# Nanobody changes against thiosulfate sulfurtransferase GlpE

The target was thiosulfate sulfurtransferase GlpE from Planctomycetia.

Target sequence: MKTLTADQLKTRQNQGERLTLINTLNEENFEKTKIPGSLNIPLEAADFEKRVEQAIGGKNQPVVVYCASSQCPSSDKAAKKLDEAGFTAVYDFEGGAEQWQEEGGHLATA

Starting nanobody, numbered sequentially along the chain: DVQLQASGGGSVQAGGSLRLSCVASQNDVFDVLSGWYRQVPGSQRERVALILLDSPFYAGSVEGRFTISRDNAKNSIYLQMNNLKPEDSAVYYCRALSGGIYWGQGTQVTVSS

Predicted starting complex, target first:
């Protein structure tokens, strides 16, 4: 797996890449940390890997996982779990919703 | 809009204590990521303490002396500052991430020797 900064994520989106963004928090916290266009698949879901695979269209498709901030371990754990499950293009947006907002991004409001 | 109001600053001698409060204008503002920052003139704001979900984190310079807490019934977070030192003198700001990043106004803390 690889890591992304907010600038790298924005650059790839602006270049037209279709990167599926997955927020790994529970639903309530997703609503407060949602990058527009992202999906919520909680790390604690029993079928986490299956739901991610279905959402992105196969284990070879690029996927970005994130959570609230660089202090939040849930996206790192999610990225490792997907990597171990054979996903080949896993990115961890370590800075999460906090970095996204700090660098000029907008979050969806609840 | 979310509005944060910080209070509780003041002057105290070294070794003393102060408790800062930050109240939010809406419910559930402090549920995900919130905390306290401080700034000395001529320097950048530095992170002092934060709560991520239910877990507190502290800057090394304040660990063991400061305690951050949250009271959801009062829409508030607090910073209990014990054993204050002159280097803790700064303007303290509260901050929350909840669909956006929101800052309170500063409250001055002055610790004299």
């Amino acid at each position: 797996m690889k890591t992304l900064t907010a600038d790298q994520l924005k650059t790839r989106q602006n270049q037209g890449e279709r990167l599926t963004l997955i927020n790994t928090l529970n639903e309530e916290n997703f609503e407060k940390t949602k990058i527009p266009g992202s999906l919520n698949i909680p790390l604690e879901a029993a079928d986490f890997e299956k739901r991610v695979e279905q959402a992105i269209g196969g284990k070879n498709q690029p996927v970005v996982v994130y959570c609230a901030s660089s202090q939040c371990p849930s996206s790192d754990k999610a990225a490792k779990k997907l990597d171990e499950a054979g996903f080949t293009a896993v990115y961890d947006f370590e800075g999460g919703a906090e970095q996204w907002q700090e660098e000029g991004g907008h979050l969806a409001t609840a | 809009d979310v509005q944060l109001q910080a209070s509780g600053g003041g002057s105290v001698q070294a070794g003393g204590s102060l408790r800062l409060s930050c109240v939010a204008s809406q419910n559930d503002v402090f549920d995900v990521l919130s905390g306290w920052y401080r700034q000395v003139p001529g320097s950048q704001r530095e992170r002092v303490a934060l709560i991520l979900l239910d877990s507190p984190f502290y800057a090394g310079s304040v660990e063991g002396r400061f305690t951050i807490s949250r009271d959801n019934a009062k829409n508030s977070i607090y910073l209990q500052m014990n054993n204050l030192k002159p280097e803790d003198s700064a303007v303290y700001y509260c901050r929350a991430l909840s669909g956006g990043i929101y800052w309170g106004q500063g409250t001055q803390v002055t610790v004299s020797s």

All structures and binding outcomes here were computed, and none was tested experimentally.

## Round 1: D31E/L53Y

D31E/L53Y came out as probably a far looser binder than the starting design. In CDR1, D31 had formed a salt bridge with target K32 while sitting near the like-charged target E28. In CDR2, L53 had only grazed target N29. The variant had no reliable pose, so neither the longer acid nor the bulky phenol could be singled out.

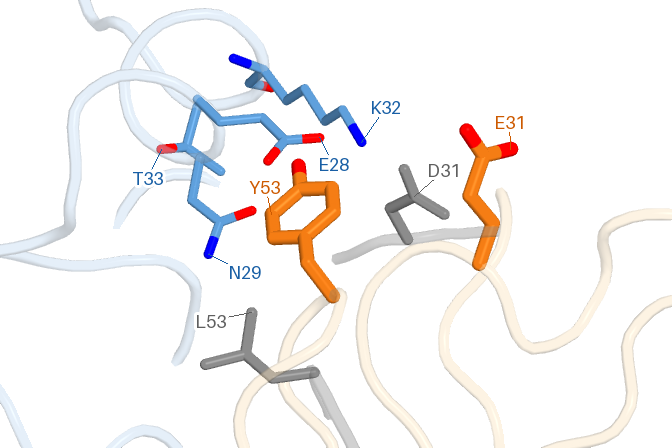
L53Y and D31E near target E28, N29, K32 and T33, with old side chains in gray, new ones in orange and target residues in blue. Each close-up shows one of several predicted models, with close polar atoms joined by dashes; only those that persist from model to model count as bonds in the text.

## Round 2: D28E/R95A

When modeled, D28E/R95A appeared to impair binding severely. Binder D28 had hydrogen-bonded to target K32 through a backbone contact, and R95 in CDR3 had made salt bridges with target E98 and E102. No convincing complex emerged. Losing the positive charge beside those glutamates was a plausible cause, though it was not tested alone.

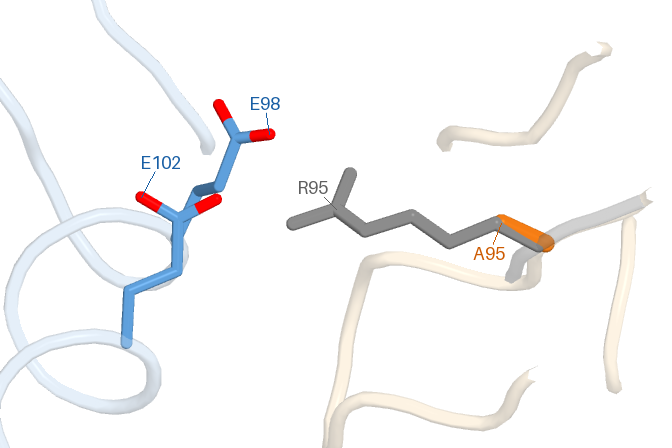
R95A beside target E98 and E102, with the variant overlaid on the earlier pose.

## Round 3: D28W/I101H

The D28W/I101H variant badly underperformed the current lead, still the starting design, in predicted binding. It put a large indole at the binder's D28 contact with target K32, and a polar ring where I101 in CDR3 had rested against target Q101 and E102. The binder could not be placed with confidence, and either change might have been responsible.

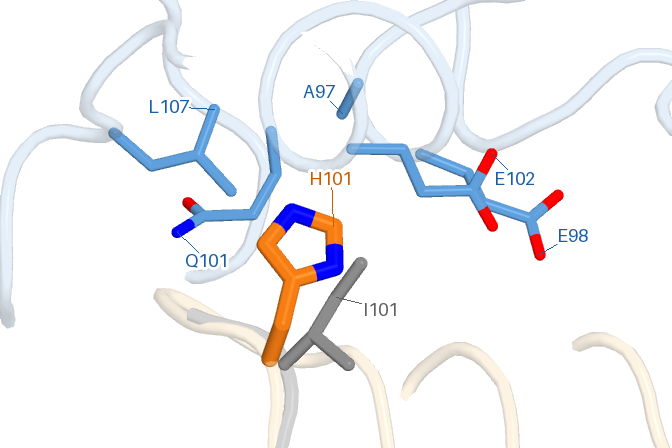
I101H, superimposed on the earlier pose, among target A97, E98, Q101, E102 and L107.

## Round 4: I101V

For I101V, predicted binding deteriorated sharply relative to the current lead. Valine is just one carbon smaller than isoleucine, yet the model no longer settled on a pose. This suggested that the fit against the helix carrying target Q101 and E102 depended closely on side-chain shape.

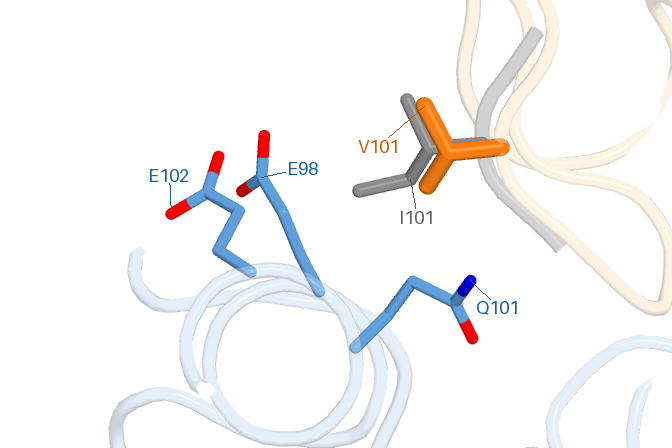
I101V next to target E98, Q101 and E102.

## Round 5: L52F/G100N

Weaker binding was computed for L52F/G100N. Binder L52 had lain against Q71 and C72 in a target loop, while G100 had only brushed target Q101 and L107. Both changes added bulk, and the resulting pose was uncertain. Crowding at either site, or the loss of glycine's flexibility, could have contributed.

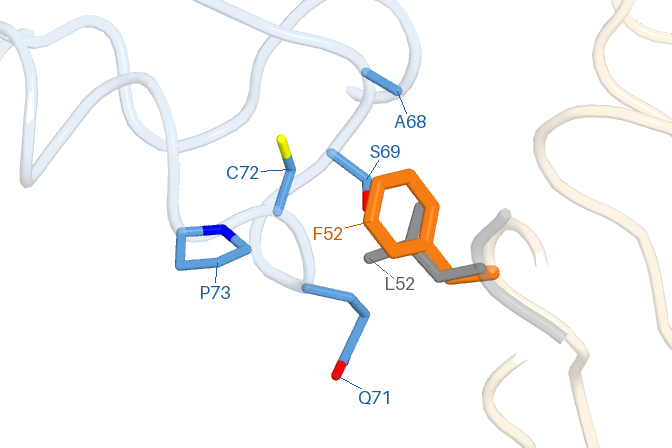
L52F by target A68, S69, Q71, C72 and P73.

## Round 6: G99R

With G99R, the binder was predicted to hold the target more firmly. The backbone-to-backbone hydrogen bond between this CDR3 position and target K32 survived. Arginine added contacts with target E31, K32 and T109, including a hydrogen bond to the E31 backbone. Its long, positive side chain probably suited this largely acidic surface, and the variant became the current lead.

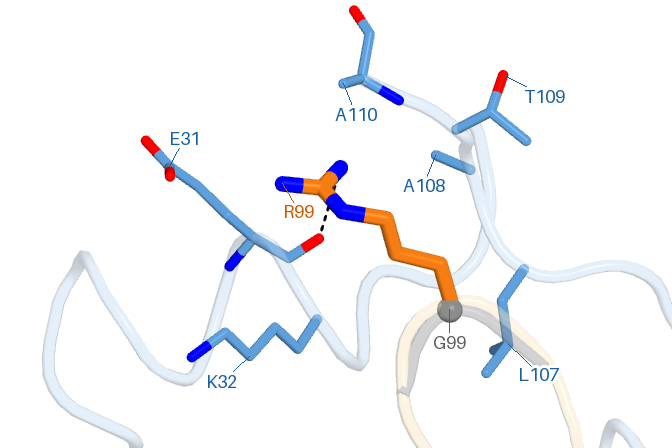
G99R with target E31, K32, L107, A108, T109 and A110.

## Round 7: L53S

L53S registered as probably much looser than the current lead and was dropped. Binder L53 had made only glancing contact with target N29, but with serine there was no dependable pose. That slight contact did not explain so large a loss, although nonpolar bulk may have helped support CDR2.

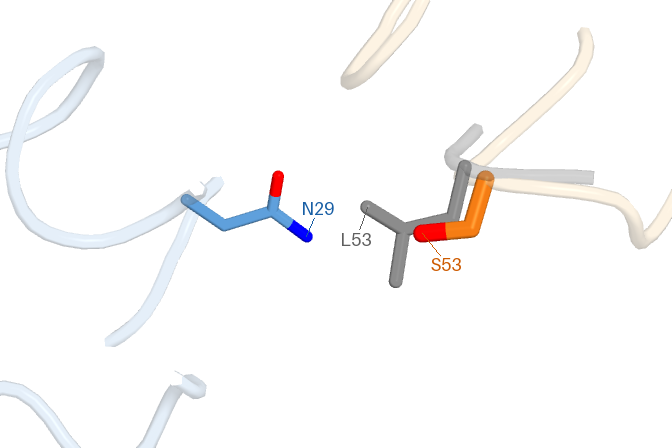
L53S opposite target N29.

## Round 8: S98F

In the model, S98F appeared to enhance binding. Serine in CDR3 had scarcely reached target K32, whereas phenylalanine lay against it. Lysine has a long hydrocarbon stem that an aromatic ring can cover, which may explain the gain. The change joined G99R in the current lead.

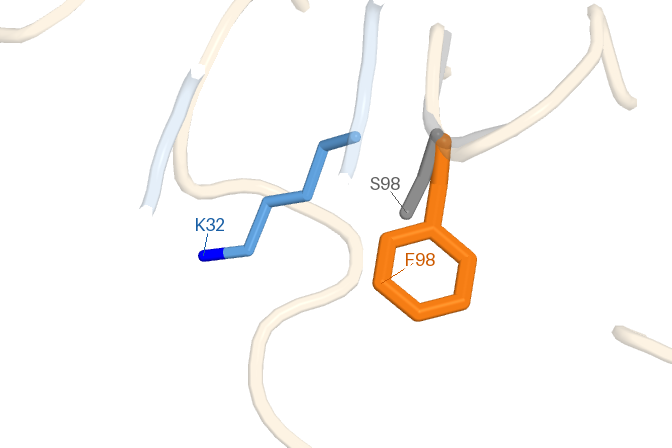
S98F alongside target K32.

## Round 9: F57I/L97I

The F57I/L97I variant fell short of the current lead in predicted binding and was not kept. Binder position 57 in CDR2 still met target Q71, and position 97 in CDR3 still met target E98. Binder R99, however, lost its hydrogen bond to the target E31 backbone. The beta-branched isoleucines may have shifted the fit, but the contacts gave no clear cause.

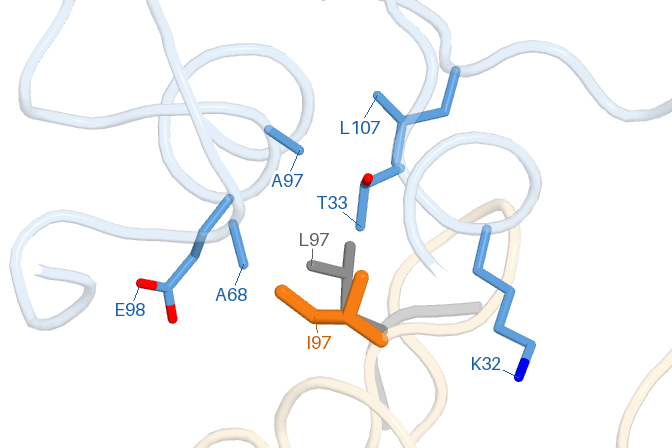
L97I among target K32, T33, A68, A97, E98 and L107.

## Round 10: L52A/L53F

For L52A/L53F, predicted binding improved on the current lead. Alanine gave up most of binder L52's contact with target Q71 and C72, leaving a faint touch on Q71. Meanwhile F53 nestled against target L25, N29, A68 and C72, where leucine had only skimmed N29. Binder L50 also gained contact with target Q71.

Shrinking one side chain may have made room for its neighbor's ring to reach a fairly nonpolar patch, though neither change was tried alone. Binder R99 again lost its bond to the target E31 backbone, so that bond was apparently dispensable. Both changes were carried forward.

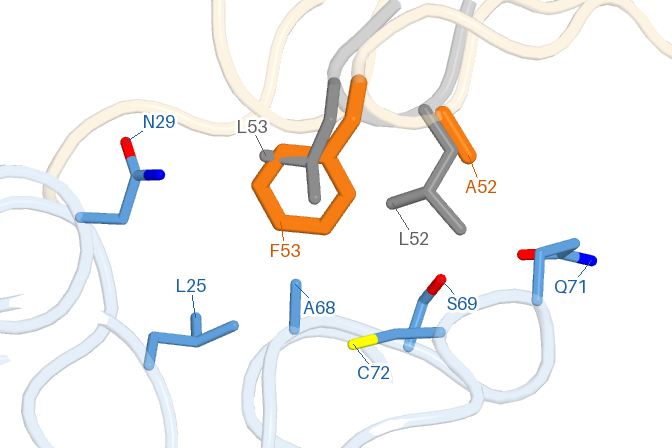
L53F and L52A facing target L25, N29, A68, S69, Q71 and C72.

## Round 11: L97G

Much weaker binding was computed for L97G. In the current lead, binder L97 sat against target A68 and E98. Glycine left no trustworthy pose, probably because it removed that nonpolar contact and loosened CDR3.

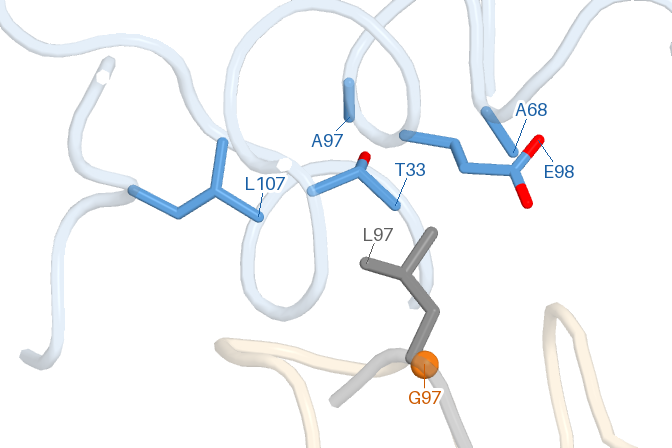
L97G mapped onto the earlier pose, with target T33, A68, A97, E98 and L107.

## Round 12: F57H

With F57H, the binder was expected to hold the target about as firmly as the current lead. Histidine leaned on target Q71 just as phenylalanine had, suggesting that a more polar ring could serve here too. With no gain, F57 stayed.

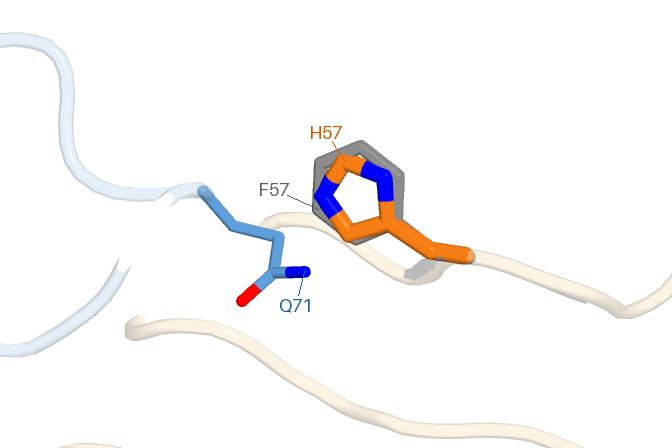
F57H against target Q71.

## Round 13: R99E

R99E looked likely to be far looser than the current lead. Binder R99 had contacted target K32 and shared a backbone hydrogen bond with it. Glutamate could in principle pair with that lysine, but no credible pose was found. Repulsion from nearby target E31 was one possible reason.

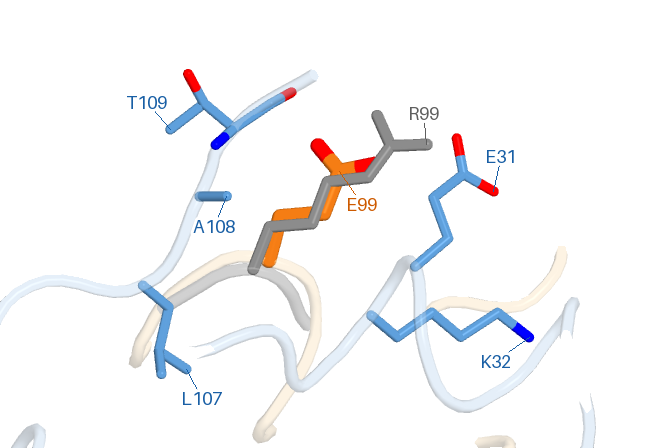
R99E placed on the earlier pose, near target E31, K32, L107, A108 and T109.

## Round 14: R95N/L97I

Modeling R95N/L97I pointed to greatly impaired binding. Neutral asparagine could not replace binder R95's salt bridges to target E98 and E102, and isoleucine reshaped the residue touching target A68 and E98. The pose became unreliable. Since L97I had retained a pose in round 9, suspicion fell more on R95N, although the background differed.

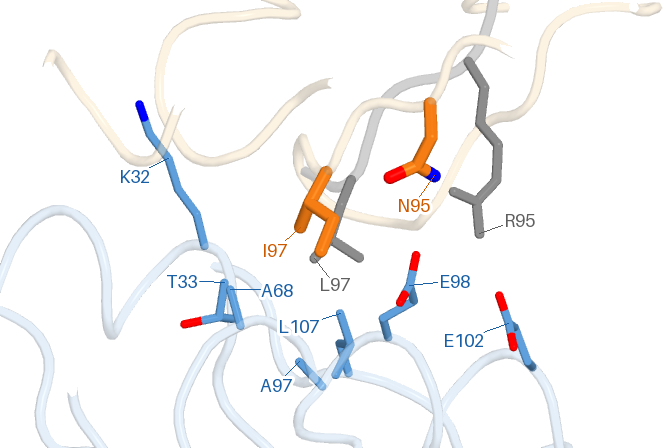
L97I and R95N with target K32, T33, A68, A97, E98, E102 and L107.

## Round 15: V32S/L50T

The V32S/L50T variant trailed the current lead by a wide margin in predicted binding. Binder V32 had been tucked against target N29, K32 and T33, and L50 against target Q71. Both became smaller and more polar, and no well-defined complex resulted. Lost nonpolar contact was a reasonable explanation, but the two effects could not be separated.

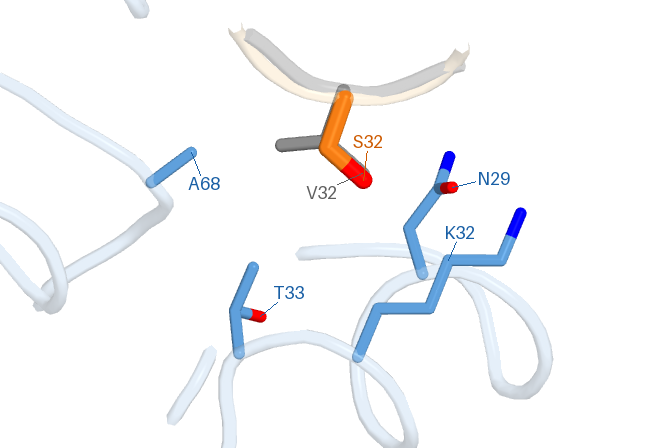
V32S near target N29, K32, T33 and A68.

## Round 16: F98S/R99T

For F98S/R99T, predicted binding deteriorated steeply, with no secure pose. Both large CDR3 side chains covering target K32 were replaced by short, polar ones. Serine at binder position 98 had been workable earlier, hinting that threonine at 99 added to the damage, though it was never isolated.

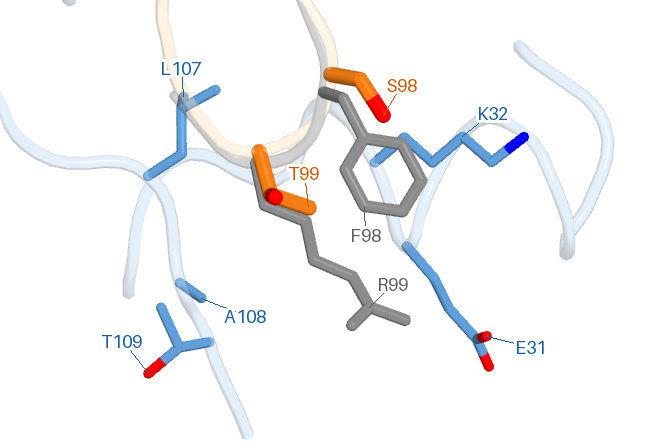
R99T and F98S by target E31, K32, L107, A108 and T109.

## Round 17: D31Y/I101F

Far weaker binding was computed for D31Y/I101F. Tyrosine removed the charge behind binder D31's salt bridge to target K32, while phenylalanine put a rigid ring where I101 had met target Q101. The placement was again doubtful, and either change could have disrupted it.

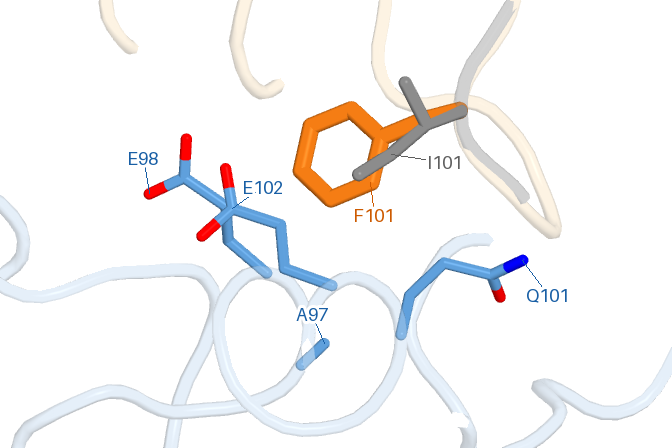
I101F laid over the earlier pose, beside target A97, E98, Q101 and E102.

## The final design

The best design overall came from round 10 and carried L52A/L53F/S98F/G99R. It had a confidently modeled interface and was predicted to bind far better than the start.

Final sequence: DVQLQASGGGSVQAGGSLRLSCVASQNDVFDVLSGWYRQVPGSQRERVALIAFDSPFYAGSVEGRFTISRDNAKNSIYLQMNNLKPEDSAVYYCRALFRGIYWGQGTQVTVSS

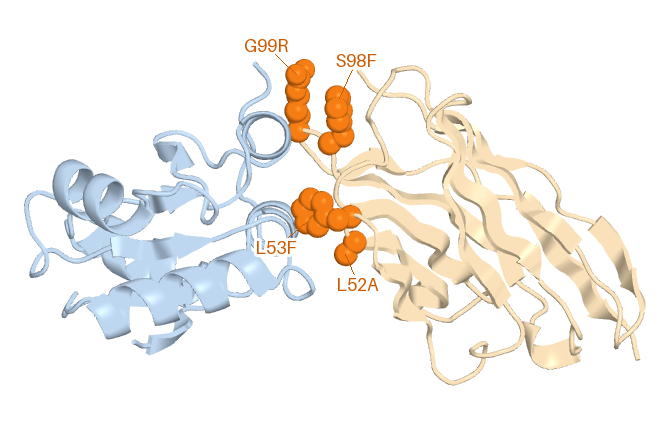
The whole final complex, with the target in pale blue, the binder in pale orange and the side chains that differ from the start as orange spheres.

## What this target wants from a binder

The predictions favored surrounding target K32 with the binder's D31 salt bridge, nonpolar V32, aromatic F98 and the backbone and long side chain of R99. At the acidic helix bearing target E98 and E102, they favored a positive R95, accompanied by L33, L97 and, against target Q101, I101.

In CDR2, the preferred combination was a small residue at 52 and phenylalanine at 53, reaching target L25, N29, A68 and C72. Binder L50 and a ring at 57, either phenylalanine or histidine, covered target Q71.

The clearest things to avoid, each tested alone, were serine at binder position 53, glycine at 97, glutamate at 99 and even valine at 101. Replacing binder D28, D31, V32, L50 or R95 also looked risky, but that evidence came only from paired changes.